# Fitting a two-helix minibinder to an ArsR-type protein

The binder covers a long, mostly helical surface of an HTH ArsR-type domain-containing protein from Bacillales. This surface runs from a patch near the target's N-terminus along its C-terminal helical stretch, with nonpolar side chains bordered by charged ones. The binder has 79 residues and lays two helices against it.

Target: MFRTTKNIYRALADSTRREILNLLSKGEQTQSDIVKEFNISQPAINKQLKILKEEGFIHVRKSGRYRYYSLERETFEVAYRQMVGEIGTMLDQTLMDLKHYVENKEEDDD

Starting binder: MSKAEEEIEEIKEDAQKFKKKIEEYRKVAKKLKKYISKKNKKKDKELNKRLDEFEALLDIFWELERELTKILIESLKKQ

Predicted starting complex, target first:
Amino acid sequence: MFRTTKNIYRALADSTRREILNLLSKGEQTQSDIVKEFNISQPAINKQLKILKEEGFIHVRKSGRYRYYSLERETFEVAYRQMVGEIGTMLDQTLMDLKHYVENKEEDDD
Amino acid sequence: MSKAEEEIEEIKEDAQKFKKKIEEYRKVAKKLKKYISKKNKKKDKELNKRLDEFEALLDIFWELERELTKILIESLKKQ
Repeated sequence: MFRTTKNIYRALADSTRREILNLLSKGEQTQSDIVKEFNISQPAINKQLKILKEEGFIHVRKSGRYRYYSLERETFEVAYRQMVGEIGTMLDQTLMDLKHYVENKEEDDD
Repeated sequence: MSKAEEEIEEIKEDAQKFKKKIEEYRKVAKKLKKYISKKNKKKDKELNKRLDEFEALLDIFWELERELTKILIESLKKQ
């Protein structure tokens, strides 16, 4: 299946990663700014940031001793739109299968 | 209208289309549940479970799409 769309599902599976993306949608943040927003350990936050970076949804730049994180908006938007399309197709297929199941039961009972 | 404002409006329009599609799926699922409950009580439990799960997925996708649309719109406002 599509790599970009698969990556967005992985990125969105965890609520902390979704909250990080939401924070970064408001602007660039330092690593310490991100850590301060969550009630979990810094190593746990760093693990989530690594996943988002590997998936391509955030960018890190170094300036002096600080790391600055930002949303890769265009990559995120492309993945979002692909995900919405795939969900629509999956839902169409699921509903079609359910209707077929019901129609075959009706024919058998008749 | 600025380029960012045009993109935001397009995202809102696409979000609304998705939400309408979810609502249409919910209406069909409700009709199927009514039809099934009138026809076969012995098999209603399994099929109703599958339809309940489908409706739960619709709720999840509704909220997920809303959350992601918010992220996109907010990011465009910061440009």

All structures and binding effects here are a prediction model's estimates, not measurements. Each candidate is compared with its parent, the best design up to that point. Mutations are always in the binder, and the residues they touch belong to the target.

## 1. Y25→R + K78→G

Y25, in the first helix, lies against target L91 and L95 and hydrogen-bonds to D92. K78 touches target K26.

Predicted affinity increases, and this candidate becomes the parent. R25 keeps both leucine contacts, forms a salt bridge with D92 and hydrogen-bonds to the G88 backbone. Arginine's long stem and charged tip plausibly suit this mixed site. G78 makes no lasting contact and removes a positive charge near K26, which may also help.

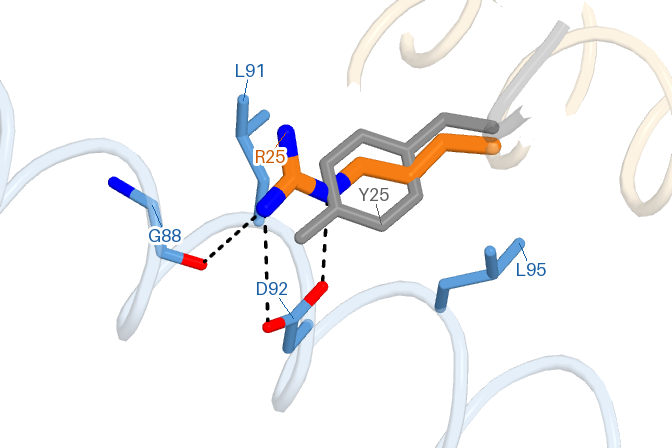
Y25→R beside target G88, L91, D92 and L95, with the old side chain gray, the new one orange and target residues blue. The close-ups each come from a single predicted structure, whose polar contacts are dashed; some don't hold up in repeat predictions, and the text doesn't count them.

## 2. I11→L + L72→A

I11 only grazes target E77 and R81, while L72, in the second helix, nestles among F76, E77 and Y80.

The candidate is predicted to bind much more weakly. L11 reaches Y80, but A72 retains only F76. Alanine is probably too short to fill the space between the target's two aromatic rings.

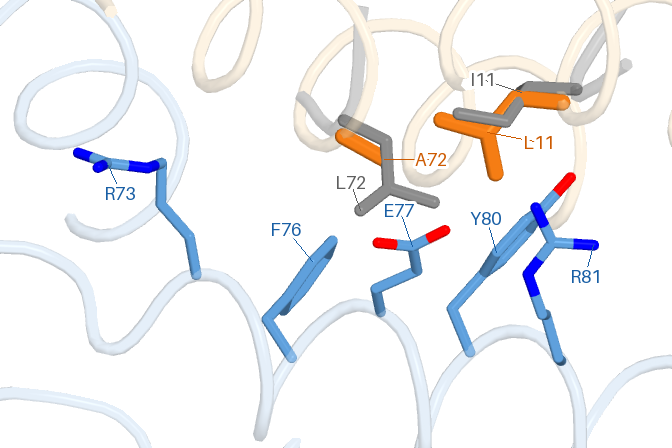
L72→A and I11→L near target F76, E77, Y80 and R81.

## 3. L32→E + Y35→F + L76→A

In the parent, L32 covers target L98, K99 and V102, Y35 touches V102, and L76 rests against R73.

The calculation strongly disfavors this combination. E32 and A76 scarcely reach the target, and F35 shifts to E106. Both mutations in the first helix thus uncover V102. A carboxylate at 32 is likely a poor match for this nonpolar patch, despite the nearby lysine.

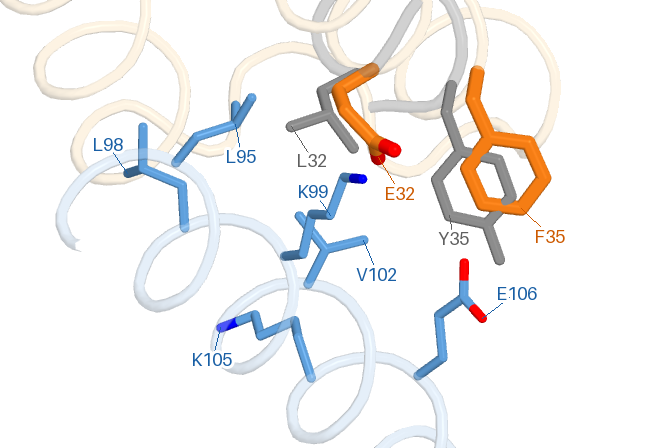
L32→E and Y35→F near target L98, K99, V102 and E106.

## 4. F18→L + Q79→R

F18 spans target V84 and I87. The terminal Q79 lightly brushes R73.

Predicted affinity is far lower. L18 reaches V84 alone, and R79 brings a positive charge close to the target's R73. Lost packing and charge repulsion are both reasonable explanations, and this pair cannot separate them.

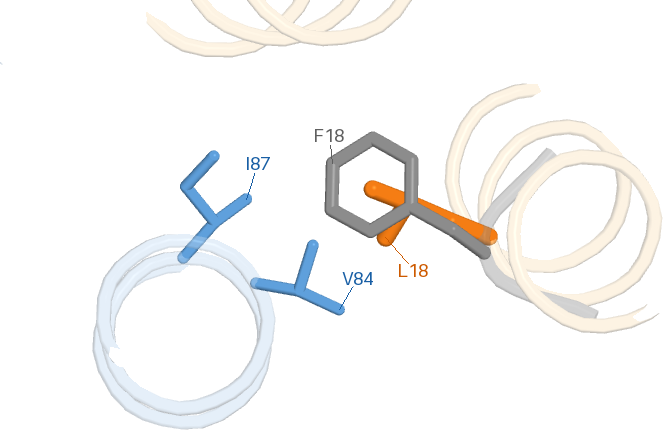
F18→L beside target V84 and I87.

## 5. D14→E + R25→H + S75→A

D14 and R25 form salt bridges with target R81 and D92, respectively. S75 touches S25 and R73, and its backbone hydrogen-bonds to that of S25.

Together the mutations are predicted to be harmless, but with no gain the parent stays. E14 preserves its salt bridge, and A75 keeps its packing without the hydrogen bond. H25 retains the leucine contacts and hydrogen-bonds to D92. Binder K21 now supplies the salt bridge to D92, perhaps compensating for the arginine.

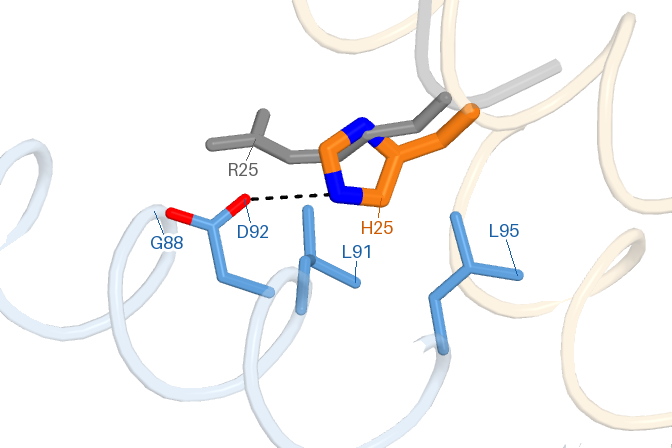
R25→H among target G88, L91, D92 and L95.

## 6. R50→L + E74→D

R50 lies along target L98, and E74 leans on S25.

Predicted affinity decreases sharply. L50 still touches L98, whereas the shorter D74 only skims N22, S25 and K26. Binder K70 gains a hydrogen bond to target N22 but also approaches the like-charged K26. These modest shifts do not fully explain so large a loss.

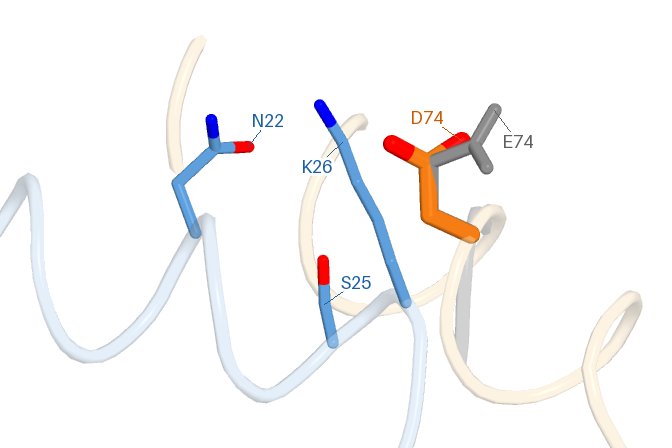
E74→D near target N22, S25 and K26.

## 7. F61→R + E67→P + L72→M

F61 sits against target I87, M90 and L91. E67 forms a salt bridge with R18, and L72 contacts F76, E77 and Y80.

This set is predicted to be very harmful. R61 loses M90 and places a charge among V84, I87 and L91. P67 gives up the salt bridge and, lacking a backbone NH, may distort the helix. M72 loses Y80. Any of the three could contribute.

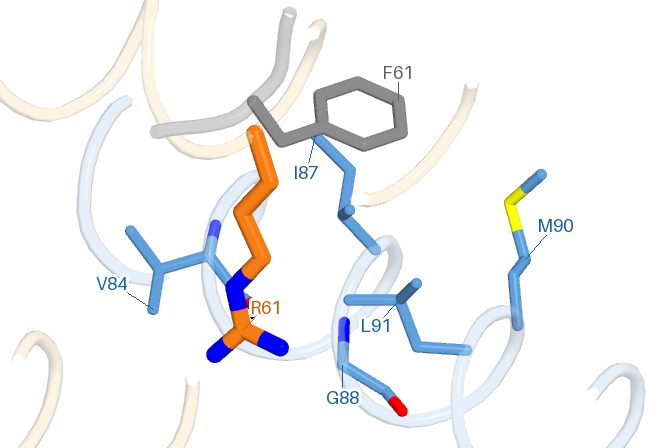
F61→R among target V84, I87, M90 and L91.

## 8. L68→I + S75→I

L68 is surrounded by target L12, F76, Y80 and M83. S75 lies by S25 and R73, with its backbone hydrogen bond to S25.

Binding is predicted to be much weaker. I68 loses F76, while I75 adds a contact with target L71 but loses the hydrogen bond. Since alanine is tolerated at 75 without that bond, the bulk of isoleucine may be the difficulty, although position 68 could also be responsible.

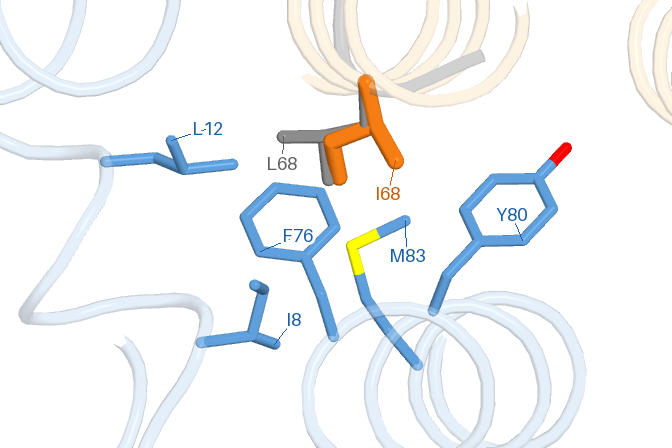
L68→I among target L12, F76, Y80 and M83.

## 9. F54→M + F61→M + L76→M

F54 contacts target L91, T94, L95 and L98, and F61 contacts I87, M90 and L91. L76 touches R73.

The result is a large drop in predicted affinity. M76 keeps its contact, but M54 holds only T94 and L95, and M61 only I87. Both let go of L91. Methionine is hydrophobic, yet its narrow, flexible chain apparently cannot cover what a flat ring does.

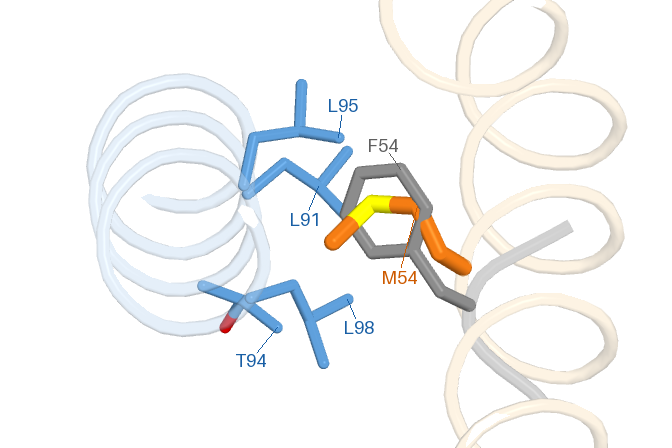
F54→M beside target L91, T94, L95 and L98.

## 10. K43→E + F54→H

K43, in the loop between the helices, has no persistent target contact. F54 lies across target L91, T94, L95 and L98.

The pair is heavily disfavored by the calculation. E43 also makes no contact, and H54 keeps only T94, losing all three leucines. Taken with the methionine variant, this suggests that position 54 needs a side chain that is both broad and nonpolar.

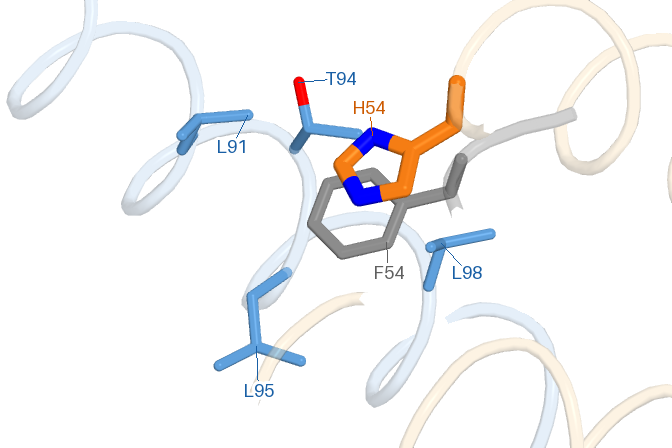
F54→H beside target L91, T94, L95 and L98.

## 11. L47→I + I71→A

L47 touches target Y101 and V102. Toward the other end of the second helix, I71 fits among L21, N22, S25 and F76.

Predicted affinity falls steeply. I47 keeps both partners, but A71 makes only glancing contact with S25 and F76. An underfilled pocket at 71 is the likelier cause.

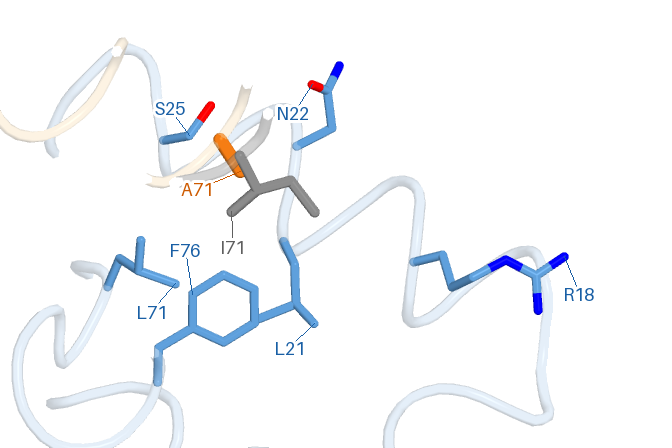
I71→A near target L21, N22, S25 and F76.

## 12. L64→G + L68→Y

L64 and L68, one helical turn apart, share target L12 and M83. L68 also reaches F76 and Y80.

The candidate is predicted to bind far more weakly. G64 has no stable contact, and Y68 keeps L12, Y80 and M83 but not F76. Glycine removes nonpolar surface and tends to destabilize helices, while tyrosine may be too large for its site.

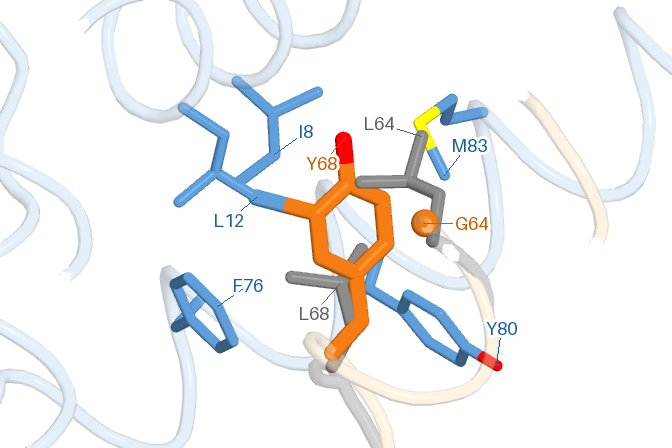
L68→Y and L64→G near target L12, F76, Y80 and M83.

## 13. R25→F + I71→S

R25 engages target G88, L91, D92 and L95. I71 occupies the pocket lined by L21, N22, S25 and F76.

Predicted affinity is much lower. F25 touches L95 and L98 but makes no polar bonds, although binder K21 again pairs with D92. S71 trades all its packing for a hydrogen bond to N22. As with alanine, a small residue at 71 probably leaves too much empty space.

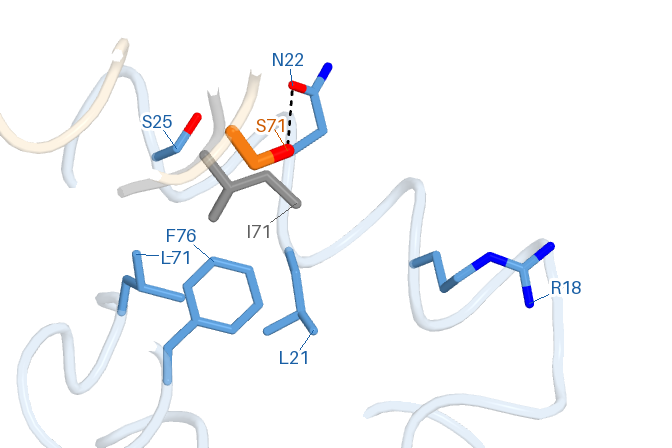
I71→S near target L21, N22, S25 and F76.

## 14. K43→D + E67→Q

K43 makes no steady contact, whereas E67 is paired with target R18.

These mutations are predicted to be strongly harmful. D43 remains free of the target, and Q67 hardly meets R18. Glutamine has glutamate's shape without its charge, which points to the lost salt bridge. However, both candidates with an acid at 43 fare badly, so an effect of the loop cannot be excluded.

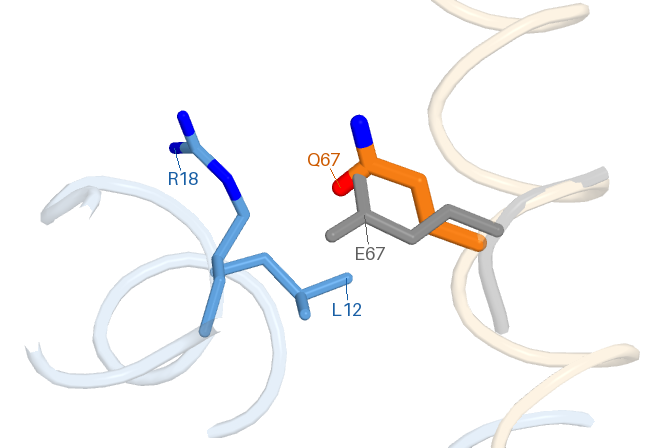
E67→Q near target L12 and R18.

## 15. E7→I + D14→I + L47→F

E7 only grazes target R73, D14 forms a salt bridge with R81, and L47 touches Y101 and V102.

This candidate is predicted to bind more tightly and becomes the parent. I7 stays peripheral. I14 lies against Y80, R81 and V84, and F47 adds L98 to the contacts of its predecessor. Binder E10 takes over the salt bridge to R81, and binder I11 now reaches Y80. The gain may come from covering more nonpolar surface while keeping R81 paired, though no single mutation can be credited.

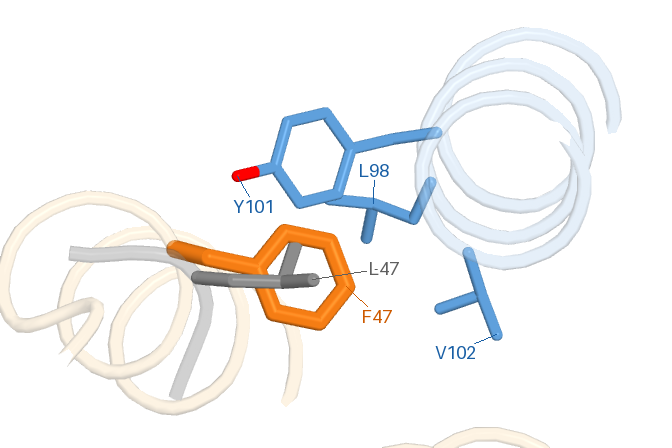
L47→F beside target L98, Y101 and V102.

## 16. I11→A + I36→W + L72→Q

In the new parent, I11 touches target Y80 and I36 touches V102. L72 contacts R73, F76, E77 and Y80.

Predicted affinity decreases greatly. W36 extends to K105 and E106, but A11 and Q72 both lose hold of the target, and binder I14 slips off Y80. All three replacements of L72 lose Y80, suggesting that leucine's shape and nonpolar character both matter.

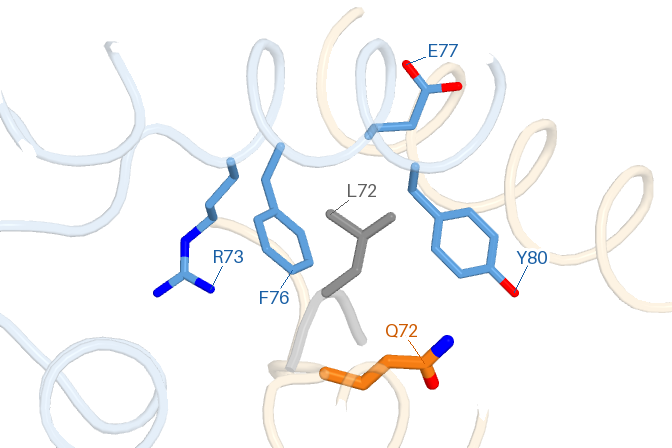
L72→Q near target R73, F76, E77 and Y80.

## 17. V28→N + I71→Y

V28 rests on target L95 and K99, while I71 contacts L21, N22, S25 and F76.

The calculation disfavors the pair by a wide margin. N28 keeps only L95, setting a polar amide against a leucine. Y71 retains L21, N22 and F76 and hydrogen-bonds to the R18 backbone, but binder E74 loses target K26. The larger ring may displace the helix, or the cost may lie mainly at 28.

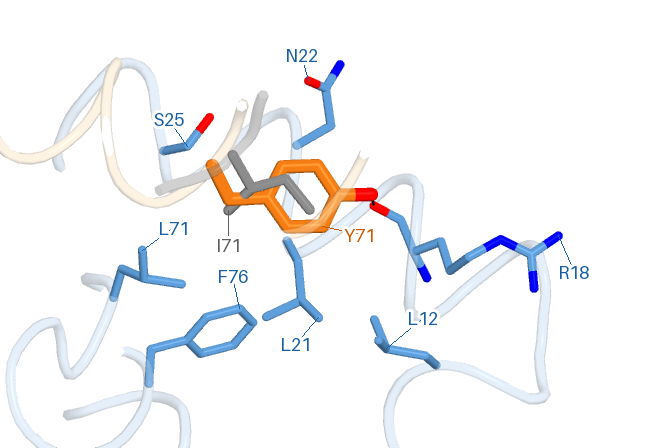
I71→Y among target R18, L21, N22, S25 and F76.

## 18. R25→H + L32→W

R25 bonds to target D92 and the G88 backbone while lying over L91 and L95. L32 covers L98, K99 and V102.

Predicted affinity is essentially unchanged, and the parent is kept. H25 again hydrogen-bonds to D92, with binder K21 providing the salt bridge. W32 exchanges V102 for L95 and keeps L98 and K99. Unlike glutamate, tryptophan appears to preserve the nonpolar cover needed here.

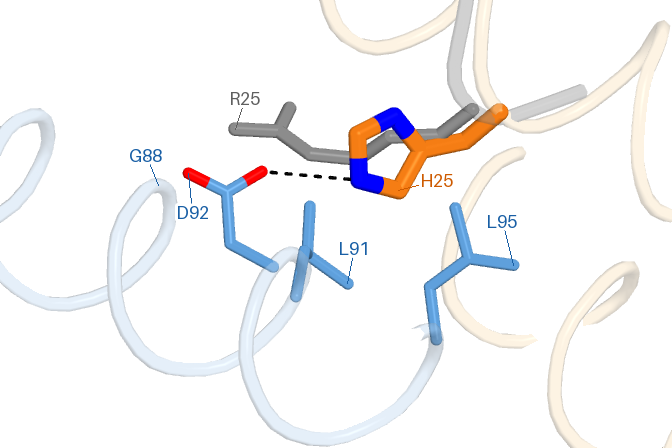
R25→H beside target G88, L91, D92 and L95.

## 19. E65→V + L68→T

E65 touches and hydrogen-bonds to target Y80. L68 sits among L12, F76, Y80 and M83.

Predicted affinity is higher, and both mutations are carried forward. V65 contacts V84, T68 keeps L12, Y80 and M83, and binder T69 now lies against Y80. Like isoleucine and tyrosine at 68, threonine loses F76, so that loss alone cannot explain the earlier results. Replacing a charge near V84 with a nonpolar group may help, as may the smaller size of T68.

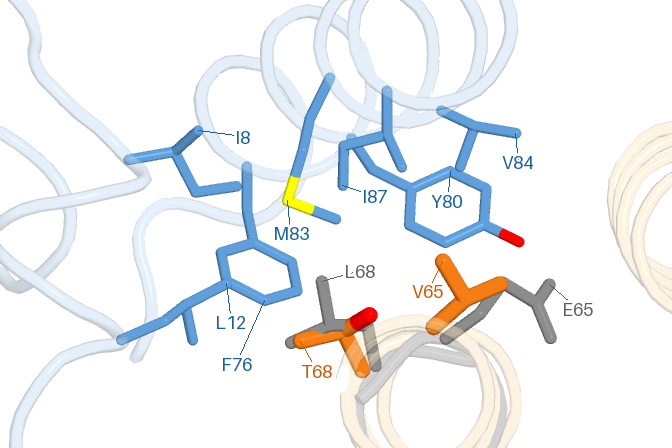
L68→T and E65→V near target L12, F76, Y80, M83 and V84.

## What the predictions favor

The best design is candidate 19, which carries E7→I + D14→I + Y25→R + L47→F + E65→V + L68→T + K78→G. It has a confidently modelled interface and is predicted to bind far more tightly than the starting binder.

Final binder: MSKAEEIIEEIKEIAQKFKKKIEERRKVAKKLKKYISKKNKKKDKEFNKRLDEFEALLDIFWELVRETTKILIESLKGQ

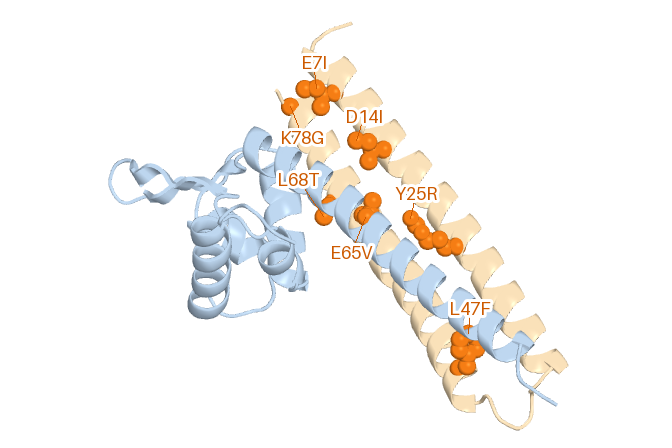
The final complex, with the target pale blue, the binder pale orange and side chains that differ from the start shown as orange spheres.

Every candidate combines mutations, so preferences at single positions remain inferences. The predictions favor continuous nonpolar cover of the target's helical stretch from V84 to V102, with phenylalanines at binder positions 18, 54 and 61. Hydrophobic residues at 14, 28, 32, 47 and 65 extend that cover. Near the target's N-terminal patch, they favor medium-sized branched side chains: I71 against target L21 and F76, and L72 against F76 and Y80. Position 68 accepts the smaller threonine, at least alongside V65.

Along the edges, the favored designs give the target's charges a partner: binder E67 for R18, an acid at 10 or 14 for R81, and R25 for D92, with H25 supported by K21 doing about as well.

The predictions argue against shrinking the phenylalanines, putting small or polar residues at 71 or 72, placing charges on the nonpolar strip at 32 or 61, and introducing glycine or proline in the middle of the second helix.